Side-chain substitutions in a minibinder for a Pezizales methyltransferase

A surface of charged and amide side chains, interspersed with nonpolar patches, poses a chemical problem: a binder must cover the patches while compensating the polar groups for the water it displaces. Here that surface is formed by helices and loops of an S-adenosyl-L-methionine-dependent methyltransferase from Pezizales, and the binder has 84 residues. All structures and binding effects described are model predictions, not experimental findings.

Target: MASASTDSVAQNITEVNRKFFNDQAENYSTNASHQEVIRIVGDEVLRRKEWSGVAWDEDNTRLLDYACGTGLFSKVLAPYTKQLIGMDLSEGMVDIFNRSVQNQGIPSEEMRAIVADLCADELDPVLSDPGYLDFDAVISTFALHHFSDAPLAINRLVERLKKGTGVLLIIDFRTHDPVVLHGTRSHDQHQYSDEHQHHTHGSHADNQHQGLEESEKTENPVKLHSGHHTVTYNGFSDEEIKRWYGEAGLVDIDIVDVGPGTGVTTVVKDPKTEEVIKMQRGVFMAKGRRA

Starting binder: MPKKPFSKKFLKDMPELYRDYRSIRPPYPPEEIKELLKEIKEELEEKFGPVEIEGDDLSFVVKNPEGDPVAAIFFDEDGLYLKV

Modelled complex:
Amino acid sequence: MASASTDSVAQNITEVNRKFFNDQAENYSTNASHQEVIRIVGDEVLRRKEWSGVAWDEDNTRLLDYACGTGLFSKVLAPYTKQLIGMDLSEGMVDIFNRSVQNQGIPSEEMRAIVADLCADELDPVLSDPGYLDFDAVISTFALHHFSDAPLAINRLVERLKKGTGVLLIIDFRTHDPVVLHGTRSHDQHQYSDEHQHHTHGSHADNQHQGLEESEKTENPVKLHSGHHTVTYNGFSDEEIKRWYGEAGLVDIDIVDVGPGTGVTTVVKDPKTEEVIKMQRGVFMAKGRRA
Amino acid sequence: MPKKPFSKKFLKDMPELYRDYRSIRPPYPPEEIKELLKEIKEELEEKFGPVEIEGDDLSFVVKNPEGDPVAAIFFDEDGLYLKV
Repeated sequence: MASASTDSVAQNITEVNRKFFNDQAENYSTNASHQEVIRIVGDEVLRRKEWSGVAWDEDNTRLLDYACGTGLFSKVLAPYTKQLIGMDLSEGMVDIFNRSVQNQGIPSEEMRAIVADLCADELDPVLSDPGYLDFDAVISTFALHHFSDAPLAINRLVERLKKGTGVLLIIDFRTHDPVVLHGTRSHDQHQYSDEHQHHTHGSHADNQHQGLEESEKTENPVKLHSGHHTVTYNGFSDEEIKRWYGEAGLVDIDIVDVGPGTGVTTVVKDPKTEEVIKMQRGVFMAKGRRA
Repeated sequence: MPKKPFSKKFLKDMPELYRDYRSIRPPYPPEEIKELLKEIKEELEEKFGPVEIEGDDLSFVVKNPEGDPVAAIFFDEDGLYLKV
């Protein structure tokens, strides 16, 4: 009993830990370029502290990472914060986030995630706790294009900022003419398509959505080339981001490119041919300070 | 010299170690993997204190002295990569 039982416990703990990381590795190996994009974006955020006005000071900075997922971007930024709070709709993502933080030995007062929906009609009362208010910065990365109401989301994120000094940072894909095409230098005119998931907040779609046409929103982006007149987004234009930031009361609004001039590399699988195509997509970072 | 604790410092410095190795490409002979892991272990121990690297073939886990997994090292057709 003694030695065999002790060895079995140690082997079981080792096997559980191996399985945990191996399960994570399978997702990583299918998204190897995703990890590089995360690092490129994180480095850009940190290099731009004078531009943004966010100090990235491990003794003082309180950061909210909204739609934090499993915490990939949070982990890049956390070393430069006093406190990082992640929020995500998914219990599964939040559980993974918090387990990885525990594995690093980071106290929960310095880094943790909660399940939260800041866009809900009625917010969970816990979100009125001072620990979830007055952040020095709110960041949301590759998430805004998933929200059905981007202006609402921006307003709700601004409400979490410290008045006068708090900064909202949104990182996402630039809008792209889906017909210009994958992988060509000719659409260095700053736009890329992805699998049409720059959806509800494309440049023109929101304005037309009110007066128009569910039929136009259901059109395949490839058909936009043949239509010439209907622009369905996948990403955001500078103009609409600046408008929404201004309507939310932000000042000192500015937008910059993130990553190399050719954009960041993504992988797209053609659903018909199953061909794997690498393409490059423009990425922006937009700042605004709460007045 | 005092060992740096695993914490935010590890999150800050571990990805920089990855940069030193990301140009590595297949093939992955077992002897070369063994030497790479030995180099990585030595660099980790210089910066963070004792670690163990466990695994087989092309998949490895980095553990702190308490046995907690703090990172993973993988080799695939695109090279060596790291997850924390």

Initially, the binder's first helix lays K8, F10, L11 and K12 against target residues including K75, P79, Y80, Q104, I106 and E110. Each step is compared with the parent, the best design so far.

Step 1. I73V shortens a residue in the binder's third strand that has no steady target contact. Predicted binding is much looser. The variant has no reliable placement on the target, which the contacts do not explain, and I73 stays.

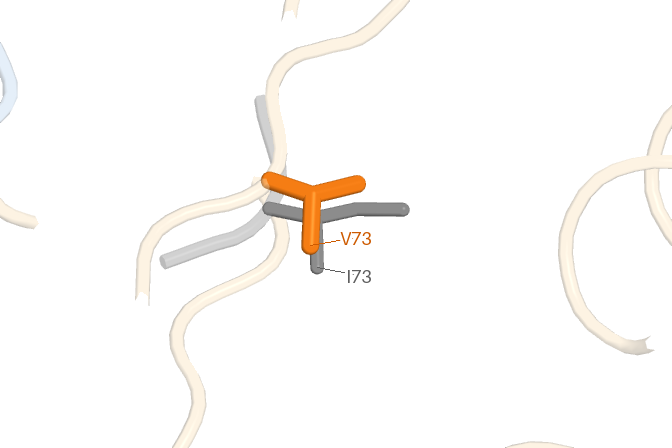
I73V overlaid on the parent's pose, with the old side chain gray and the new one orange; target residues, blue in these close-ups, are too distant to appear. These views use one predicted model apiece and draw its polar contacts as dashes; the text follows the consensus of the predictions, so the two can differ.

Step 2. F10W enlarges a first-helix ring that rests on target Q104. Computed binding is greatly diminished. No dependable complex emerges, perhaps because the indole is too bulky for this space, so F10 is kept.

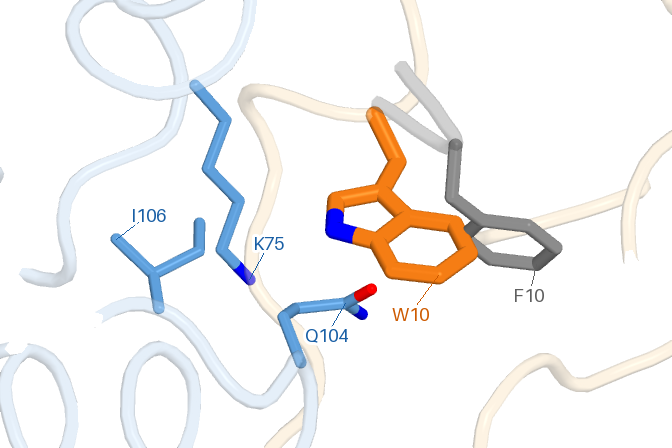
F10W overlaid on the parent's pose, near target K75, Q104 and I106.

Step 3. F6L replaces a loop phenylalanine that grazes target Q104 and G105. The predicted result is far worse. The model cannot place this variant with confidence, an effect larger than such faint contacts explain, and the parent stands.

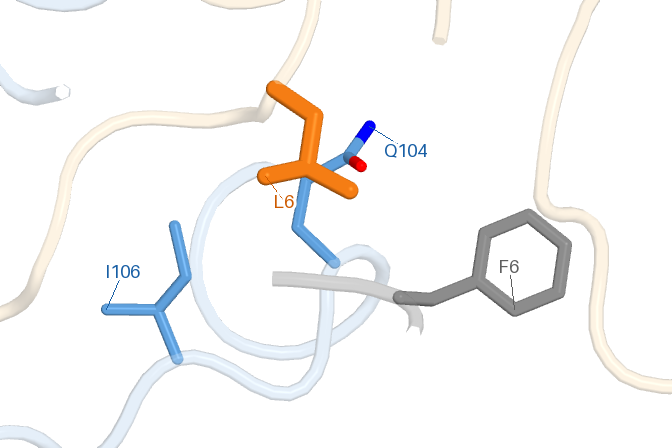
F6L overlaid on the parent's pose, near target Q104 and I106.

Step 4. V61I adds a methyl group in the second strand, at a position without persistent target contact. The variant is expected to bind far more loosely and is dropped. Its position is uncertain, with no evident cause at the interface.

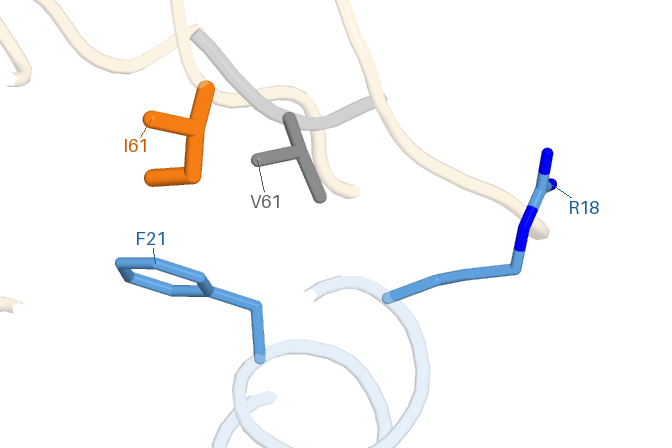
V61I overlaid on the parent's pose, near target R18 and F21.

Step 5. K63R preserves the charge of a second-strand residue that has no regular target partner. Modelled binding falls sharply. No credible arrangement is found, for reasons the contacts leave open, and K63 remains.

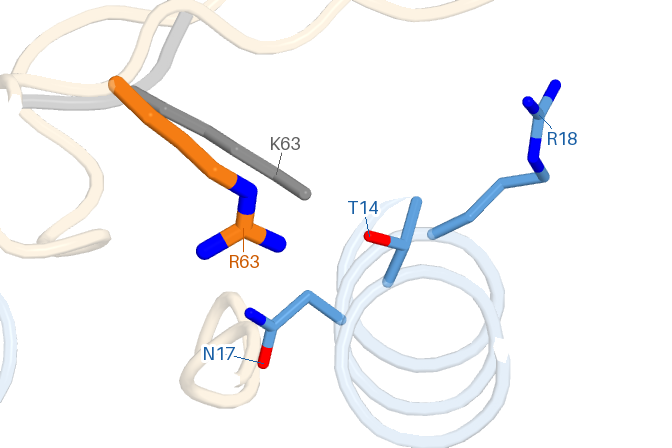
K63R overlaid on the parent's pose, near target T14, N17 and R18.

Step 6. D56S, K63L, P69I and V70T enter together. Strand residues D56 and K63 lack steady contacts, loop residue P69 brushes target N103, and third-strand V70 hydrogen-bonds through the backbone to target Q104. The prediction is much worse. The complex is poorly defined, no single substitution can be blamed, and none is kept.

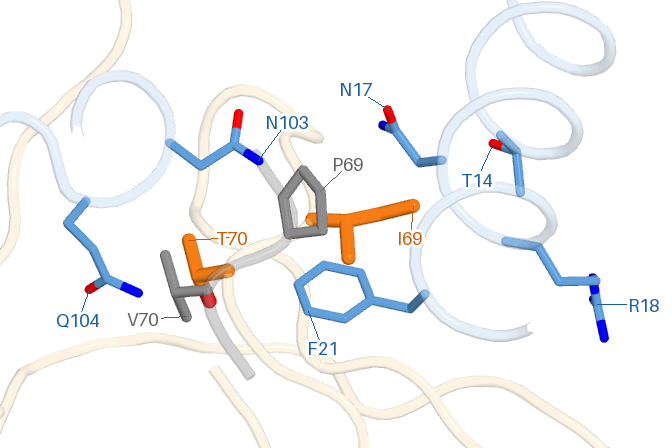
P69I and V70T overlaid on the parent's pose, with target residues including F21, N103 and Q104.

Step 7. G55A adds a side chain in the first strand, where glycine makes no lasting target contact. Predicted binding is much weaker. No trustworthy pose results; the binder may need glycine's backbone freedom here, and G55 is retained.

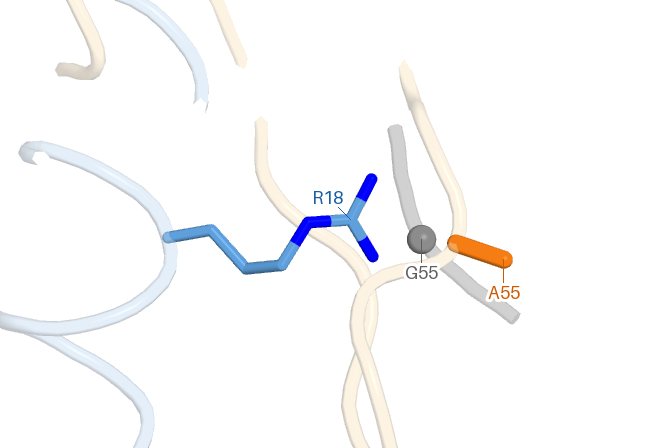
G55A overlaid on the parent's pose, near target R18.

Step 8. P15F replaces a first-helix proline that does not steadily touch the target. Computed binding is enhanced, and the variant becomes the parent. F15 packs against target K75 and V76, plausibly covering the valine and the lysine's hydrocarbon stem. The binder shifts, its N64 hydrogen-bonding to the target's N103 backbone and its V70 packing against target Q104.

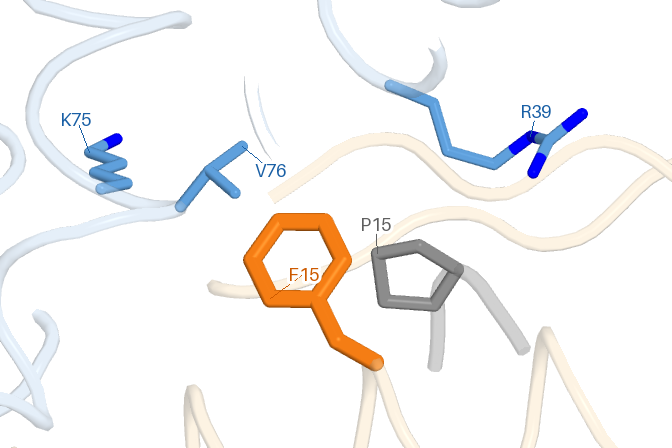
P15F with target R39, K75 and V76.

Step 9. F6L, R22I, E54R and E77I are combined. Binder F6 now packs against target Q104, and loop residue R22 forms a salt bridge with target E36 while lying near the like-charged R39. E54, in the first strand, and E77, in a loop, have no steady partners. The predicted outcome is far worse, and the set is discarded. No reliable complex forms; losing the salt bridge may contribute, but that change is not isolated.

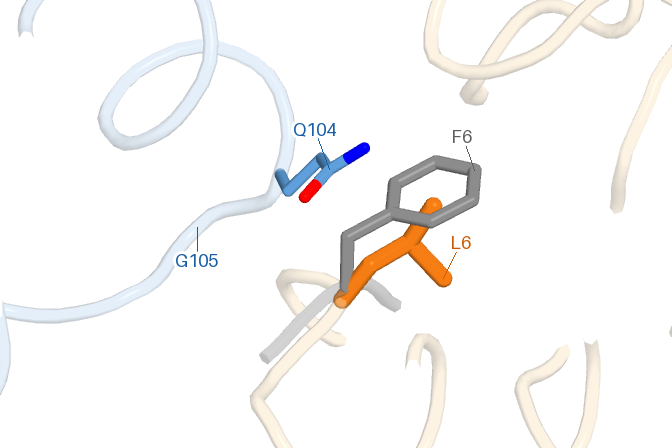
F6L with target Q104 and G105.

Step 10. F60Y adds a hydroxyl to a second-strand ring without stable target contact. Expected binding is about the same, so the parent is unchanged. Y60 also finds no partner. A shift brings binder Y81 onto target N31 and takes binder F74 off target A32, changes that may offset each other.

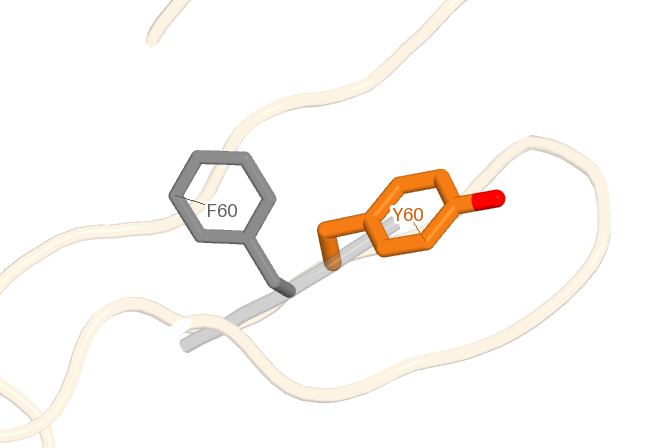
F60Y with the parent overlaid on the new pose and no target residue close enough to draw.

Step 11. L11R puts a charge in the first helix, where leucine packs against target K75 and I106. Modelled binding is greatly diminished, and L11 stays. R11 contacts target P79 and I106 and forms a salt bridge with E110, but the binder adopts a different pose. The ion pair apparently cannot replace leucine's nonpolar fit.

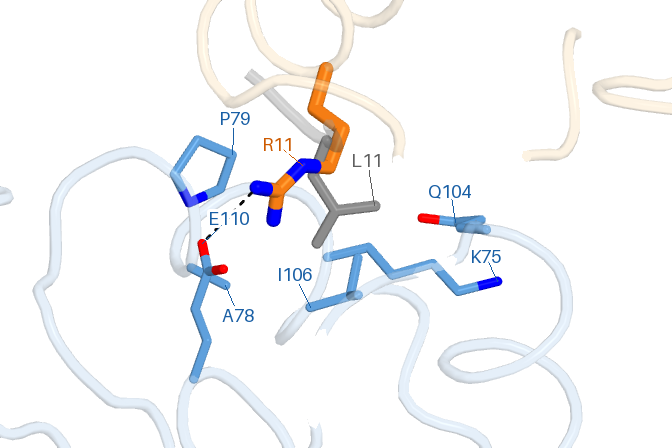
L11R with target residues including K75, P79, I106 and E110.

Step 12. K83I replaces a fourth-strand lysine lying against target F21 and Q35. The prediction is worse, and K83 is kept. The binder shifts and I83 only skims target N31 and Q35, suggesting that the shorter, branched chain lacks lysine's reach.

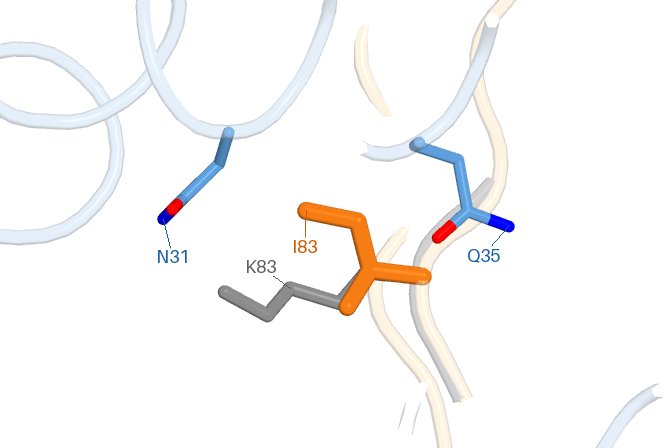
K83I near target N31 and Q35, with the parent overlaid on the new pose.

Step 13. F6L is tested alone on the F15-containing parent, whose F6 packs against target Q104. The variant is predicted to bind more tightly and becomes the parent. L6 lightly touches target N103, Q104 and G105. As the pose shifts, binder K9 gains a salt bridge with target E58, and binder F74 and D76 settle against target Y28. The benefit may come from this repositioning. The contrast with step 3, which lacks F15, shows how much a substitution can depend on its background.

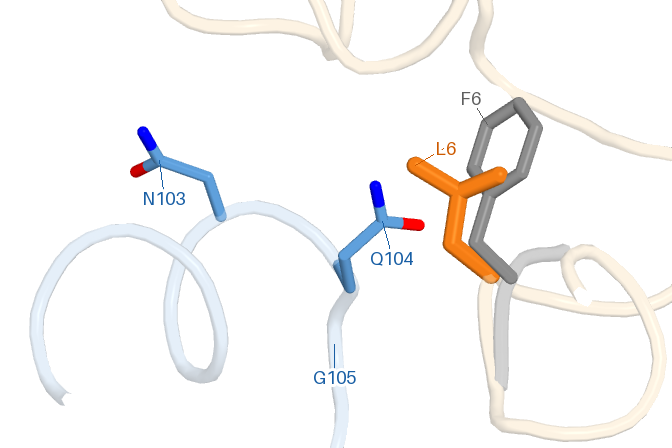
F6L with target N103, Q104 and G105.

Step 14. V70A trims a valine that packs against target N103 and Q104 and has a backbone hydrogen bond to Q104. Computed binding is diminished, so V70 remains. Alanine keeps the bond but loses the packing, which probably matters. In the shifted complex, binder L6 and L11 gain contact with target Q104 and I106, respectively, while binder K9 loses target E58 and binder V61 leaves target F20.

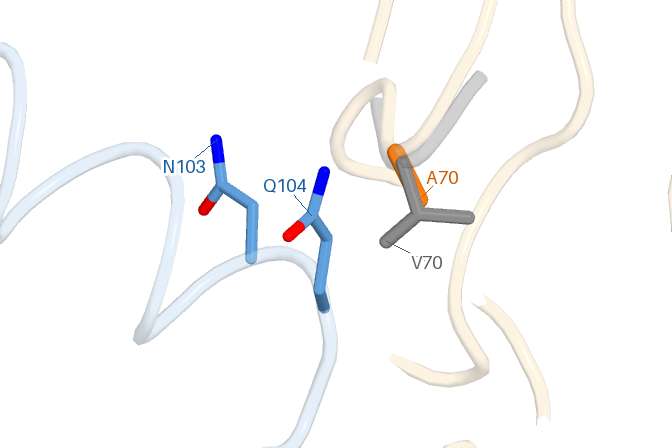
V70A near target N103 and Q104, with the parent overlaid on the new pose.

Step 15. Y81F removes the hydroxyl from a fourth-strand ring resting on target A32. The predicted effect is neutral, and the parent stands. F81 keeps that contact, so the hydroxyl seems dispensable. Binder K83 exchanges packing against target Q24 for a salt bridge with D23.

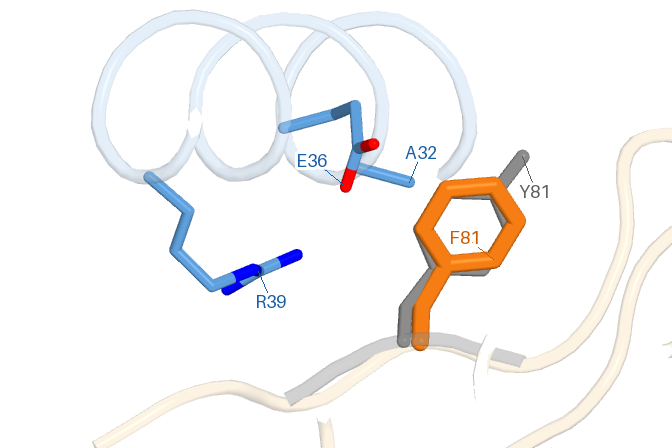
Y81F with target A32, E36 and R39.

Step 16. E54K, K63Y, F74Q and Y81F are made together. Binder E54 and K63 lack steady contacts, third-strand F74 packs against target F21 and Y28, and Y81 against A32. Predicted binding is tighter, and all four are carried forward. K54 and Y63 remain without partners, Q74 retains only Y28, and F81 spreads across target Y28, N31, A32 and Q35; binder K83 loses target Q24. The broader ring contact may help, but Y81F alone is neutral and no substitution can take sole credit.

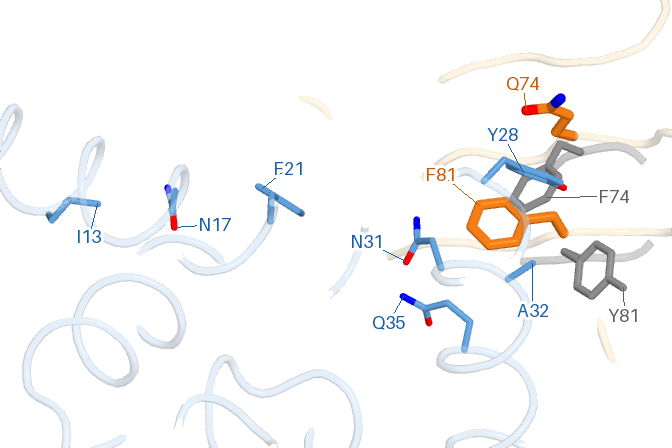
Y81F and F74Q with target residues including F21, Y28, N31, A32 and Q35.

The best design carries F6L, P15F, E54K, K63Y, F74Q and Y81F. It is predicted to bind far better than the start, with a confidently modelled interface.

Final binder: MPKKPLSKKFLKDMFELYRDYRSIRPPYPPEEIKELLKEIKEELEEKFGPVEIKGDDLSFVVYNPEGDPVAAIQFDEDGLFLKV

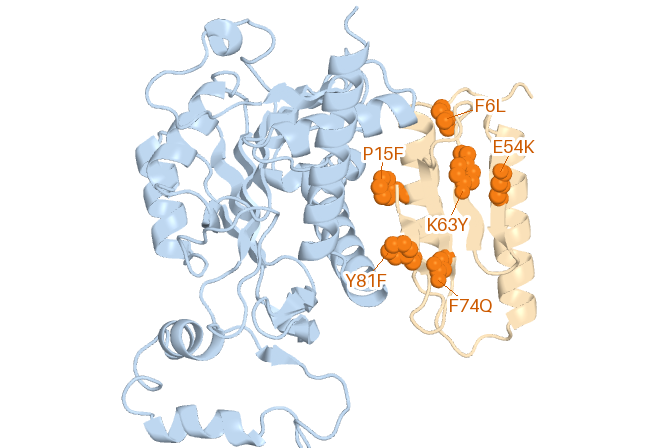
The final complex, with the target pale blue, the binder pale orange and side chains differing from the start as orange spheres.

For this target, the predictions favor a helix that presents nonpolar side chains: leucine at binder position 11 against target K75 and Q104, and phenylalanine at 15 against K75 and V76. Polar partners surround them in the final model, with binder K8 pairing with target E110, R19 with D43 and Y18 with E36, although these are not individually tested.

Beyond the helix, the predictions favor valine at binder position 70, which adds packing against target N103 to its backbone bond with Q104, and a long lysine at 83. Either phenylalanine or tyrosine serves at 81 against target A32, while binder Q74 and D76 meet target Y28. Leucine is favored at 6 only with F15 present. The predictions disfavor arginine at 11, tryptophan at 10, alanine at 70 and isoleucine at 83. They also caution against assuming that strand positions without target contacts are free to vary, since even conservative substitutions there disrupt the starting design's modelled complex.